Substitutions in a minibinder against BolA

The target is the DNA-binding transcriptional regulator BolA from Porticoccaceae bacterium.

Target sequence: MKEPVKNKIVERLTEEFNPDFLEVINESSSHSVPLGSESHFKVILVSESFVGLNLVQRHRRVYSALSHEMENQIHALTMQTLAPKEWEDQGLKIHNSPVCLSEKV

Starting binder, 91 residues: DEEELLIFLIDKEGDEGNAEELIEDILKIIIQLAKRAGADVSHFIKFIKKIVKNVGDKDEVLEVLTDILFQFLFFIRRRRRRERRRRRRER

The predicted pose of the binder on its target:
Amino acid sequence: MKEPVKNKIVERLTEEFNPDFLEVINESSSHSVPLGSESHFKVILVSESFVGLNLVQRHRRVYSALSHEMENQIHALTMQTLAPKEWEDQGLKIHNSPVCLSEKV
Amino acid sequence: DEEELLIFLIDKEGDEGNAEELIEDILKIIIQLAKRAGADVSHFIKFIKKIVKNVGDKDEVLEVLTDILFQFLFFIRRRRRRERRRRRRER
Repeated sequence: MKEPVKNKIVERLTEEFNPDFLEVINESSSHSVPLGSESHFKVILVSESFVGLNLVQRHRRVYSALSHEMENQIHALTMQTLAPKEWEDQGLKIHNSPVCLSEKV
Repeated sequence: DEEELLIFLIDKEGDEGNAEELIEDILKIIIQLAKRAGADVSHFIKFIKKIVKNVGDKDEVLEVLTDILFQFLFFIRRRRRRERRRRRRER
């Protein structure tokens, strides 16, 4: 199938977080990697599982859920993690990915 | 090592609304991790200050810094795993 790593990420995050919203974006083409690579991802994830957790705790939960993929396929991962009320109250503000350590500063 | 730093940050989560304190703690840890990774700390501090100044929103600053934190944690953990595998093969 096309995009097997992306599909695994979607499957794992759906199983773990039962999200109200999930978007997995392959950002590999913005880096010096071969065409068709699946090594750099951004995740936008809205889940009730994040209620009561600060941002560090939320990031840790996502990295833990994807630990196999992080060891084997994913080289870089960024994310936006929201509770449903936060998404509802503020709308989704999609932030640009932070300047990667590989980009010019 | 990295787990201790995460536990420290998690233990500091007492107040939901204290983003400023969490930002300061994350910055300290990012600088520590940058040193371990061999990065030019003074250039990196300038980079971080530029991000903080340009964003203005504490929640967005916190999100950016948290992403950077986990990028360093992951980079160091992966490098350490590869070194352990190499040493096993040499023996």

All structures and binding changes described here are computed predictions, unconfirmed by measurement.

1. The substitution p.Ile10Ser shortens a side chain in binder helix 1 that rests against target Gln57. It leaves the predicted hold on the target about as it is in the template, the best design so far, which here is the starting binder. Ser10 still lies against Gln57 and adds a backbone hydrogen bond with it, so a large hydrophobic group seems unnecessary beside this polar residue.

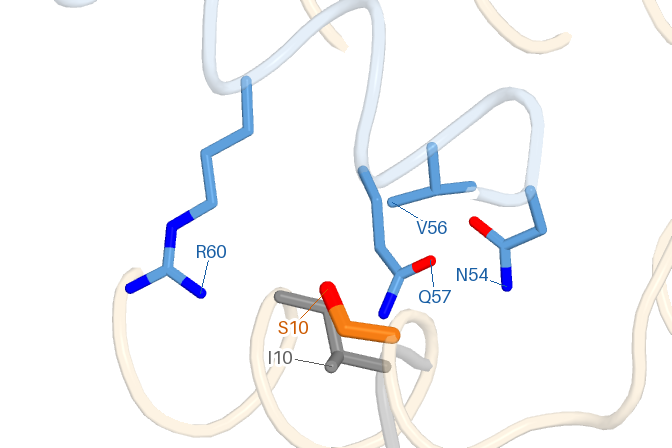
The site of p.Ile10Ser near target Asn54, Val56, Gln57 and Arg60, with the old side chain gray, the new one orange and target residues blue. These views use one predicted model apiece and draw its polar contacts as dashes; only those that persist from model to model count as bonds in the text.

2. In helix 4, p.Gln71Asn trims a residue that only grazes target Tyr63, Leu77, Thr78, Pro98 and Leu101. The variant is predicted to keep its affinity. Asn71 hydrogen-bonds to the backbone of target Leu77, while binder Glu60 and Glu63 lose their contacts with target His95. The gain and losses may cancel, or all be minor.

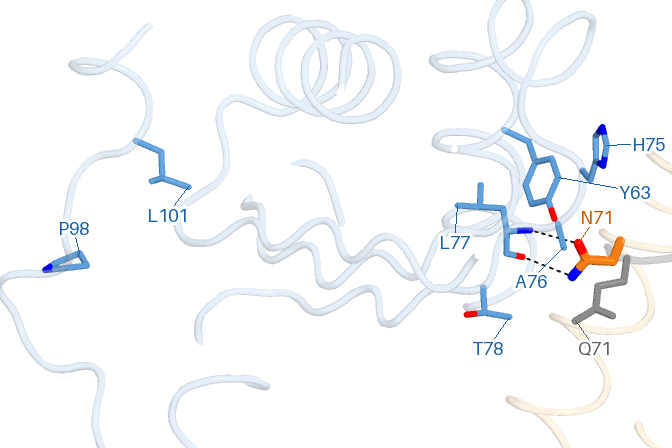
The site of p.Gln71Asn, with target Tyr63, Leu77, Thr78, Pro98 and Leu101.

3. Here p.Ile10Ser, beside target Gln57, joins p.Phe74Tyr, which adds a hydroxyl to a helix 4 ring lying on target Tyr63 and Met70. Computationally, the pair looks like a wash. Ser10 hydrogen-bonds with target Gln57 and Arg60. Tyr74 stays on Met70 and bonds to its backbone, but leaves Tyr63. Hydrogen bonds at exposed sites often just replace bonds to water, which may be why these bring nothing.

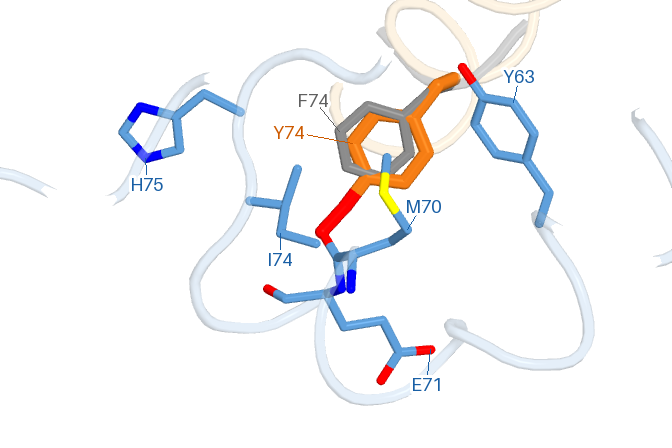
The site of p.Phe74Tyr, with target Tyr63, Met70, Ile74 and His75.

4. This variant combines p.Ile10Ser and p.Phe74Tyr, at the contacts with target Gln57 and with Tyr63 and Met70, and adds p.Gly14Asp at a loop residue with no lasting target contact. It matches the template in predicted binding. Ser10 bonds with Gln57, Tyr74 keeps the phenylalanine's packing, and Asp14 finds no partner in this setting. Backbone hydrogen bonds appear between binder Leu9 and target Asn54 and between binder Arg78 and target Met70, without evident benefit.

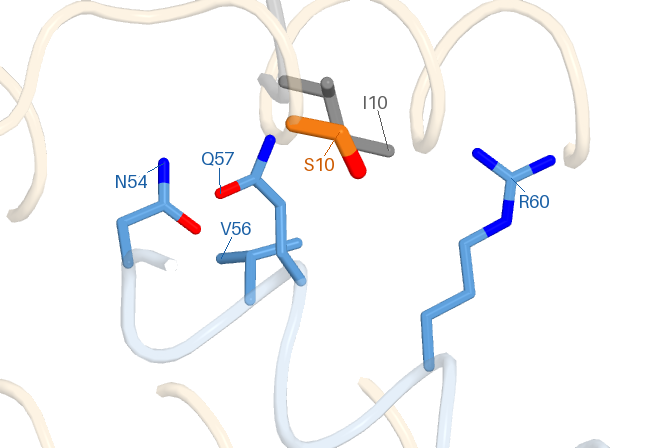
The site of p.Ile10Ser, with target Asn54, Val56, Gln57 and Arg60.

5. The substitutions are p.Glu3Arg, p.Leu22Gln and p.Glu63Lys. In the template, Glu3 of helix 1 forms a salt bridge with target Arg60, Leu22 of helix 2 brushes target Val56, and Glu63 of helix 4 lies on target Leu55 and hydrogen-bonds to His95. Predicted binding goes down. Arg3 has no steady partner, Gln22 only skims target Asn54, and Lys63 keeps Leu55 but, like binder Glu60, loses His95. Since variant 2 tolerates losing the His95 contacts, the charge reversal next to Arg60 is the likelier cause, though it is not tested alone.

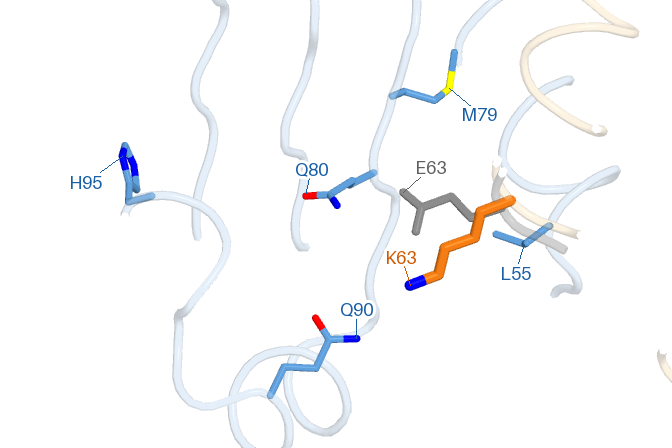
The site of p.Glu63Lys, with target Leu55, Gln80, Gln90 and His95.

6. The substitution p.Phe70Trp enlarges a helix 4 ring that sits among Val56, His59, Arg60 and Tyr63 of a target helix. Once it is made, the binder is expected to grip far more loosely than the template. No reliable bound arrangement emerges, so there are no new contacts to read. The likely reason is that this site fits phenylalanine closely and cannot accommodate the larger indole.

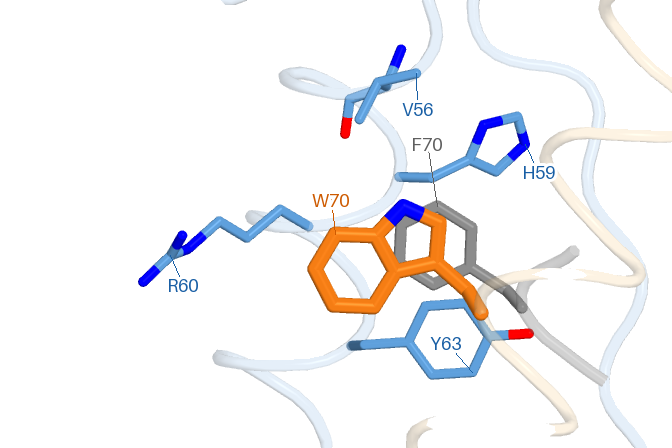
The site of p.Phe70Trp, with target Val56, His59, Arg60 and Tyr63.

7. Next come p.Leu6Arg, p.Leu62Phe and p.Glu63Tyr. Leu6 of helix 1 lightly touches target Val56 and Arg60, while Leu62 and Glu63 of helix 4 both rest on target Leu55, Glu63 also bonding to His95. Together they leave the predicted hold much looser, and the binder cannot be placed with confidence. Two aromatic rings may crowd Leu55, and Arg6 may repel Arg60, but these effects cannot be separated.

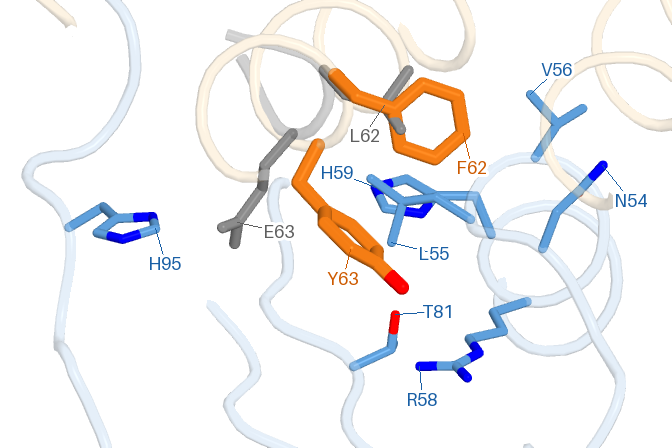
The sites of p.Leu62Phe and p.Glu63Tyr, laid onto the template's pose, with target Leu55, Val56, His59 and His95.

8. This variant pairs p.Ala19Tyr, at a helix 2 position that does not engage the target, with p.Phe74Tyr, at the ring on target Tyr63 and Met70. Its predicted affinity is essentially unchanged. Tyr19 makes no steady contact, and Tyr74 packs as the phenylalanine does, so the target probably sees nearly the same surface.

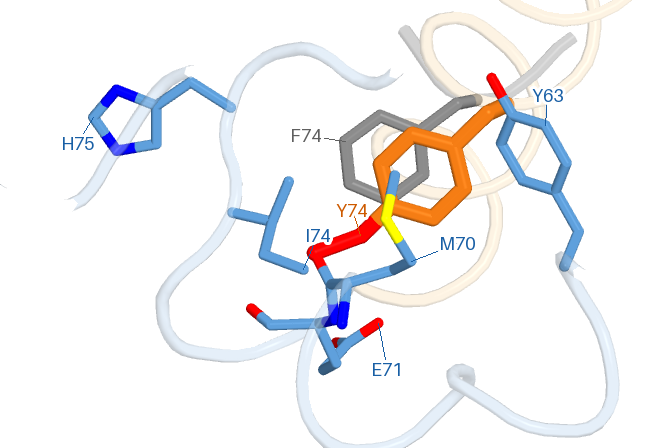
The site of p.Phe74Tyr, with target Tyr63, Met70, Glu71 and His75.

9. The substitutions p.Glu13Arg, p.Asp67Gln and p.Arg81Val alter three charged residues. Glu13, in a loop, lies against target Asn54. In helix 4, Asp67 rests on target Thr78 and hydrogen-bonds to His59 and the Met79 backbone, and Arg81 forms a salt bridge with target Glu71. The computed result is a wash. Arg13 just reaches Asn54, Gln67 keeps only the Met79 bond, and Val81 leans on Glu71. The His95 contacts also go, but binder Ile7 meets target Arg60 and binder Gly14 makes a backbone bond with Asn54. These gains may offset the losses.

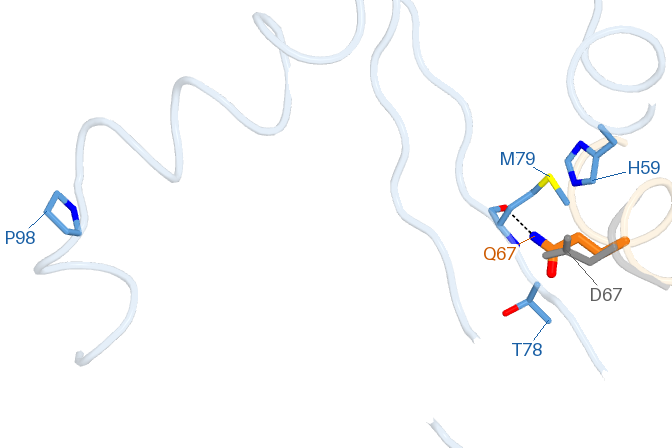
The site of p.Asp67Gln, with target His59, Thr78, Met79 and Pro98.

10. Here p.Glu13Asp shortens the loop residue on target Asn54, p.Glu60Lys reverses a helix 4 charge resting on target His95, and p.Phe74Tyr again modifies the ring on target Tyr63 and Met70. The variant performs on a par with the template in modelled binding. Asp13 and Lys60 both lose touch with the target, while Tyr74 preserves the packing. The two glutamate contacts therefore appear dispensable.

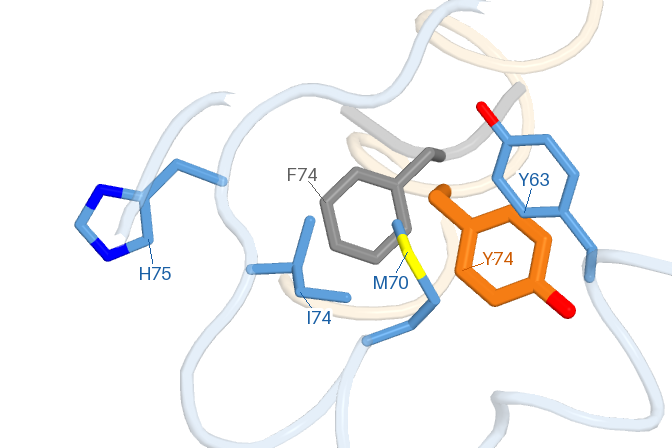
The site of p.Phe74Tyr, with target Tyr63, Met70, Ile74 and His75.

11. This variant carries p.Glu3Pro, p.Phe70Asp and p.Arg78Leu. Glu3 pairs with target Arg60, Phe70 fills the site formed by target Val56, His59, Arg60 and Tyr63, and Arg78 of helix 4 grazes target Ile74 and His75. Predicted binding falls sharply, with no trustworthy pose. Replacing a well-packed ring with a small charged group is the main suspect, given the sensitivity seen in variant 6, although the lost salt bridge and the leucine may contribute.

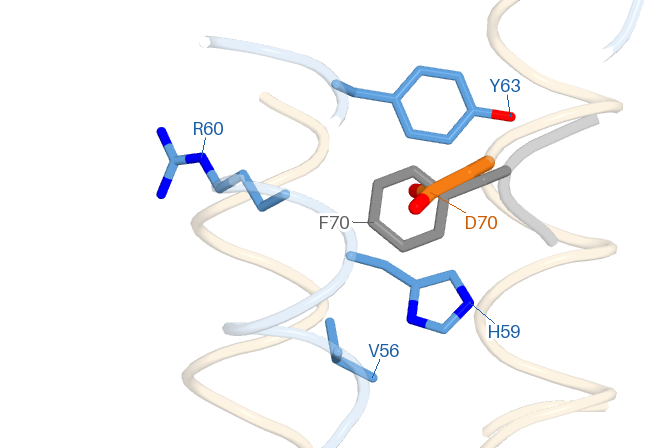
The site of p.Phe70Asp, laid onto the template's pose, with target Val56, His59, Arg60 and Tyr63.

12. The substitution p.Asp67Glu adds a methylene to the acid that contacts target His59, Thr78 and the Met79 backbone. With it, the binder is expected to grip more loosely. Glu67 nevertheless retains all those interactions, and binder Val64 and Phe75 newly touch target Pro98 and Val105, respectively. The contacts do not explain the decline. Nor does length alone, since the similarly sized glutamine is tolerated in variant 9, albeit alongside other substitutions.

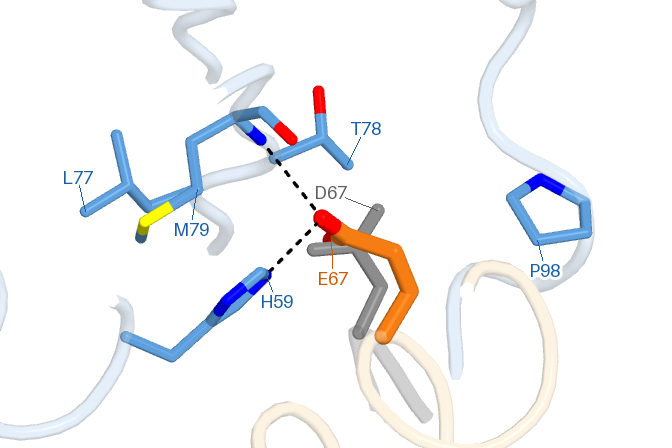
The site of p.Asp67Glu, with target His59, Thr78, Met79 and Pro98.

13. In helix 3, p.Phe47Gln replaces a ring that lies on Val99 in a target loop. It leaves the predicted hold about where it was. Gln47 scarcely reaches Val99, while binder Ile68 settles on target Pro98 and binder Phe75 on target Val105. The original contact seems peripheral, or readily replaced by packing along the same loop.

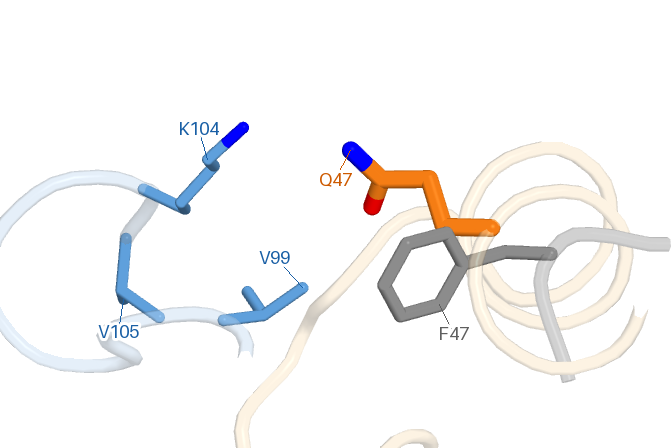
The site of p.Phe47Gln, with target Val99, Lys104 and Val105.

14. The substitutions are p.Ile7Asp and p.Ile10Ser in helix 1 and p.Asp59Arg in helix 4. Of the old residues, only Ile10 has a steady contact, with target Gln57. The variant gains predicted affinity and becomes the template, with all three carried forward. Asp7 forms a salt bridge with target Arg60, and Ser10 adds its backbone bond with Gln57. Arg59 pairs with target Glu86 and bonds to the Thr81 backbone, despite approaching the like-charged Arg58. Binder Leu9 gains a backbone bond with target Asn54, while binder Glu63 leaves target Leu55. Because p.Ile10Ser alone is neutral, the new charge pairs are the likely source, but neither is isolated.

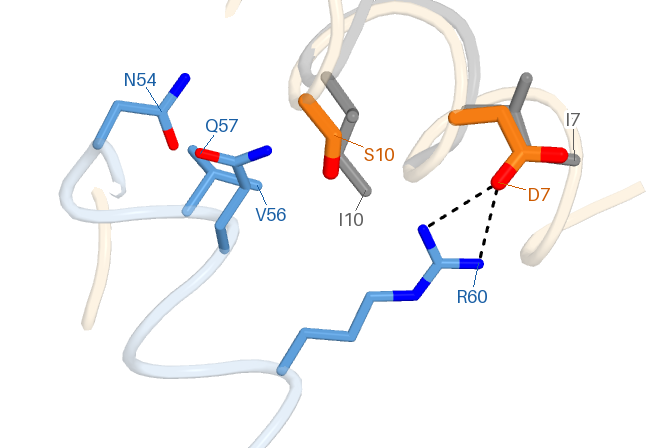
The sites of p.Ile7Asp and p.Ile10Ser, with target Asn54, Val56, Gln57 and Arg60.

15. This variant brings together p.Glu13Leu, p.Ala19Tyr and p.Phe70Ile. Glu13 now only brushes target Asn54, Ala19 has no target partner, and Phe70 occupies its usual site. In computation, it looks like a downgrade. Leu13 lies on Asn54 and Tyr19 stays clear, while Ile70 keeps target His59 and Tyr63 but loses Val56 and Arg60. The binder shifts: Leu9 gives up target Asn54 and Val56 to Ser10, which loses its Gln57 bond, and Glu63 returns to target Leu55. Positions 13 and 19 have tolerated change before, so a poor fit of the branched isoleucine in the ring's site is the probable cause.

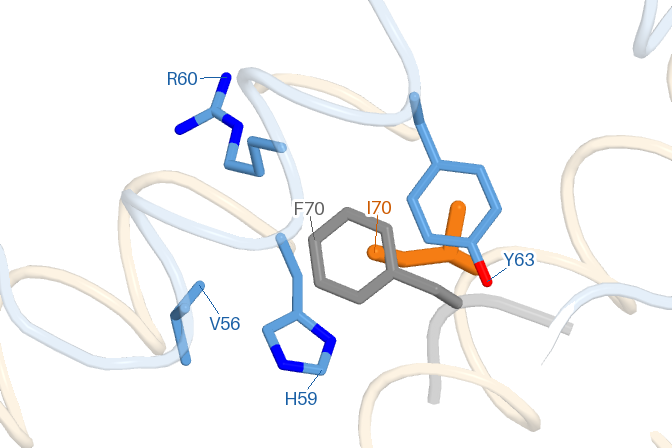
The site of p.Phe70Ile, with target Val56, His59, Arg60 and Tyr63.

16. Here p.Leu27Val shortens a helix 2 residue with no steady target contact, and p.Phe74Met replaces the ring now resting on target Tyr63, Met70 and His75. The variant outperforms the template in predicted binding, and both substitutions are kept. Val27 remains out of contact, and Met74 packs against Tyr63 and Met70 without His75. Binder Glu63 gains packing on target Leu55 and His95, and binder Ile68 on target Pro98. A flexible methionine may let helix 4 seat better than a rigid ring does, though an indirect effect of Val27 cannot be excluded.

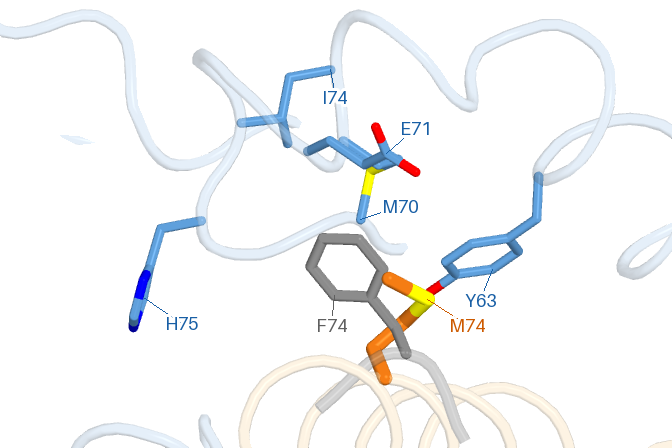
The site of p.Phe74Met, with target Tyr63, Met70, Ile74 and His75.

17. The substitutions p.Asp67Trp and p.Gln71Ala lie a turn apart in helix 4. Asp67 bonds to target His59 and the Met79 backbone and rests on Thr78 and Pro98, while Gln71 now lies on target Leu101 and bonds to its backbone. Modelled binding is down against the template. Trp67 retains only Thr78, and Ala71 makes no steady contact. Binder Arg59 also loses target Leu55 and Thr81, and binder Glu60 loses target His95. Stripping polar anchors from the middle of the helix probably accounts for this, with each substitution's share unknown.

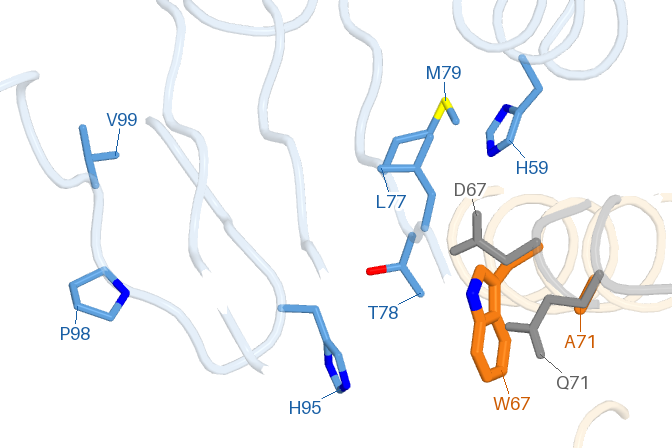
The sites of p.Asp67Trp and p.Gln71Ala, with target His59, Thr78, Met79 and Pro98.

18. The substitution p.Gly14Asp is made alone, at a loop glycine that now just touches target Asn54. The binder is then expected to grip more tightly, and this variant becomes the template. Asp14 packs against Asn54 and hydrogen-bonds to the backbone of target Leu55, where a target helix begins. Aspartate suits the free backbone NH groups at such a helix end, and this apparently outweighs the lost contacts of binder Leu22, Ile26 and Arg59 with target Asn54, Val56 and Thr81, respectively. Asp14 has no partner in variant 4, so its benefit seems to depend on the surrounding substitutions.

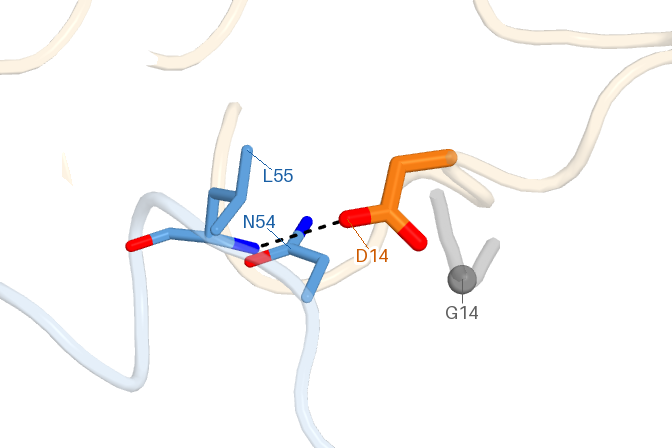
The site of p.Gly14Asp, with the old binder laid onto the new pose, beside target Asn54 and Leu55.

19. This variant combines p.Arg36Glu, p.Phe70Ile and p.Gln71Asn. Arg36 of helix 2 has no steady target contact, Phe70 sits among target Val56, His59, Arg60 and Tyr63, and Gln71 holds target Leu101. The predicted hold becomes far looser, and no dependable complex is obtained. Ile70 is again suspect. The drop exceeds that of variant 15, perhaps because the shorter Asn71, harmless in variant 2, now disturbs an established Leu101 contact, though Glu36 may also matter.

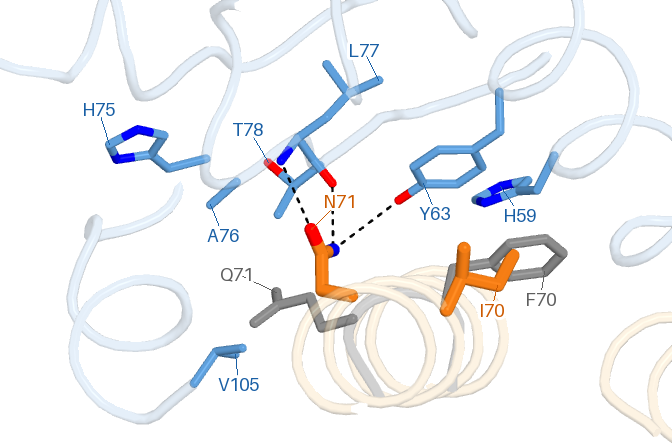
The sites of p.Phe70Ile and p.Gln71Asn, with target His59, Tyr63, Leu77 and Thr78.

The best design overall is variant 18, carrying p.Ile7Asp, p.Ile10Ser, p.Gly14Asp, p.Leu27Val, p.Asp59Arg and p.Phe74Met. It is predicted to bind far better than the starting binder, with a confidently modelled interface.

Final sequence: DEEELLDFLSDKEDDEGNAEELIEDIVKIIIQLAKRAGADVSHFIKFIKKIVKNVGDKREVLEVLTDILFQFLMFIRRRRRRERRRRRRER

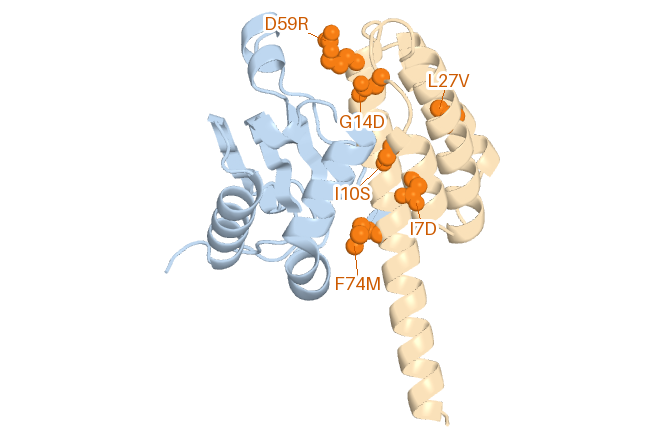
The whole final complex, with the target pale blue, the binder pale orange and the side chains that differ from the start as orange spheres.

The predictions favor a binder built around helix 4, with phenylalanine at position 70 against target Val56, His59, Arg60 and Tyr63. Every variant that replaces it fares worse. Binder position 67 is best left as aspartate, bridging target His59 and the Met79 backbone, and position 71 as glutamine, reaching target Leu101. At position 74, the favored design places flexible methionine on target Tyr63 and Met70, where tyrosine offers nothing over phenylalanine. Binder Phe72 and Phe75 cover target Leu101, and binder Arg78 bonds to the backbone of target Met70, Ile74 and His75.

Around this core, the predictions favor acids at binder positions 3 and 7 facing target Arg60, a small serine at 10 beside target Gln57, and aspartate at 14 by the backbone of target Leu55. Binder Arg59 arrives with an improvement but ends up bonded to target Gln90, so its initial salt bridge seems inessential. Binder positions 13, 19, 47 and 60 appear tolerant. The changes to avoid are any replacement of binder Phe70, glutamate at binder position 67 and, on the evidence of combined substitutions only, tryptophan at 67, positive charge near target Arg60 and aromatic bulk at binder positions 62 and 63 against target Leu55.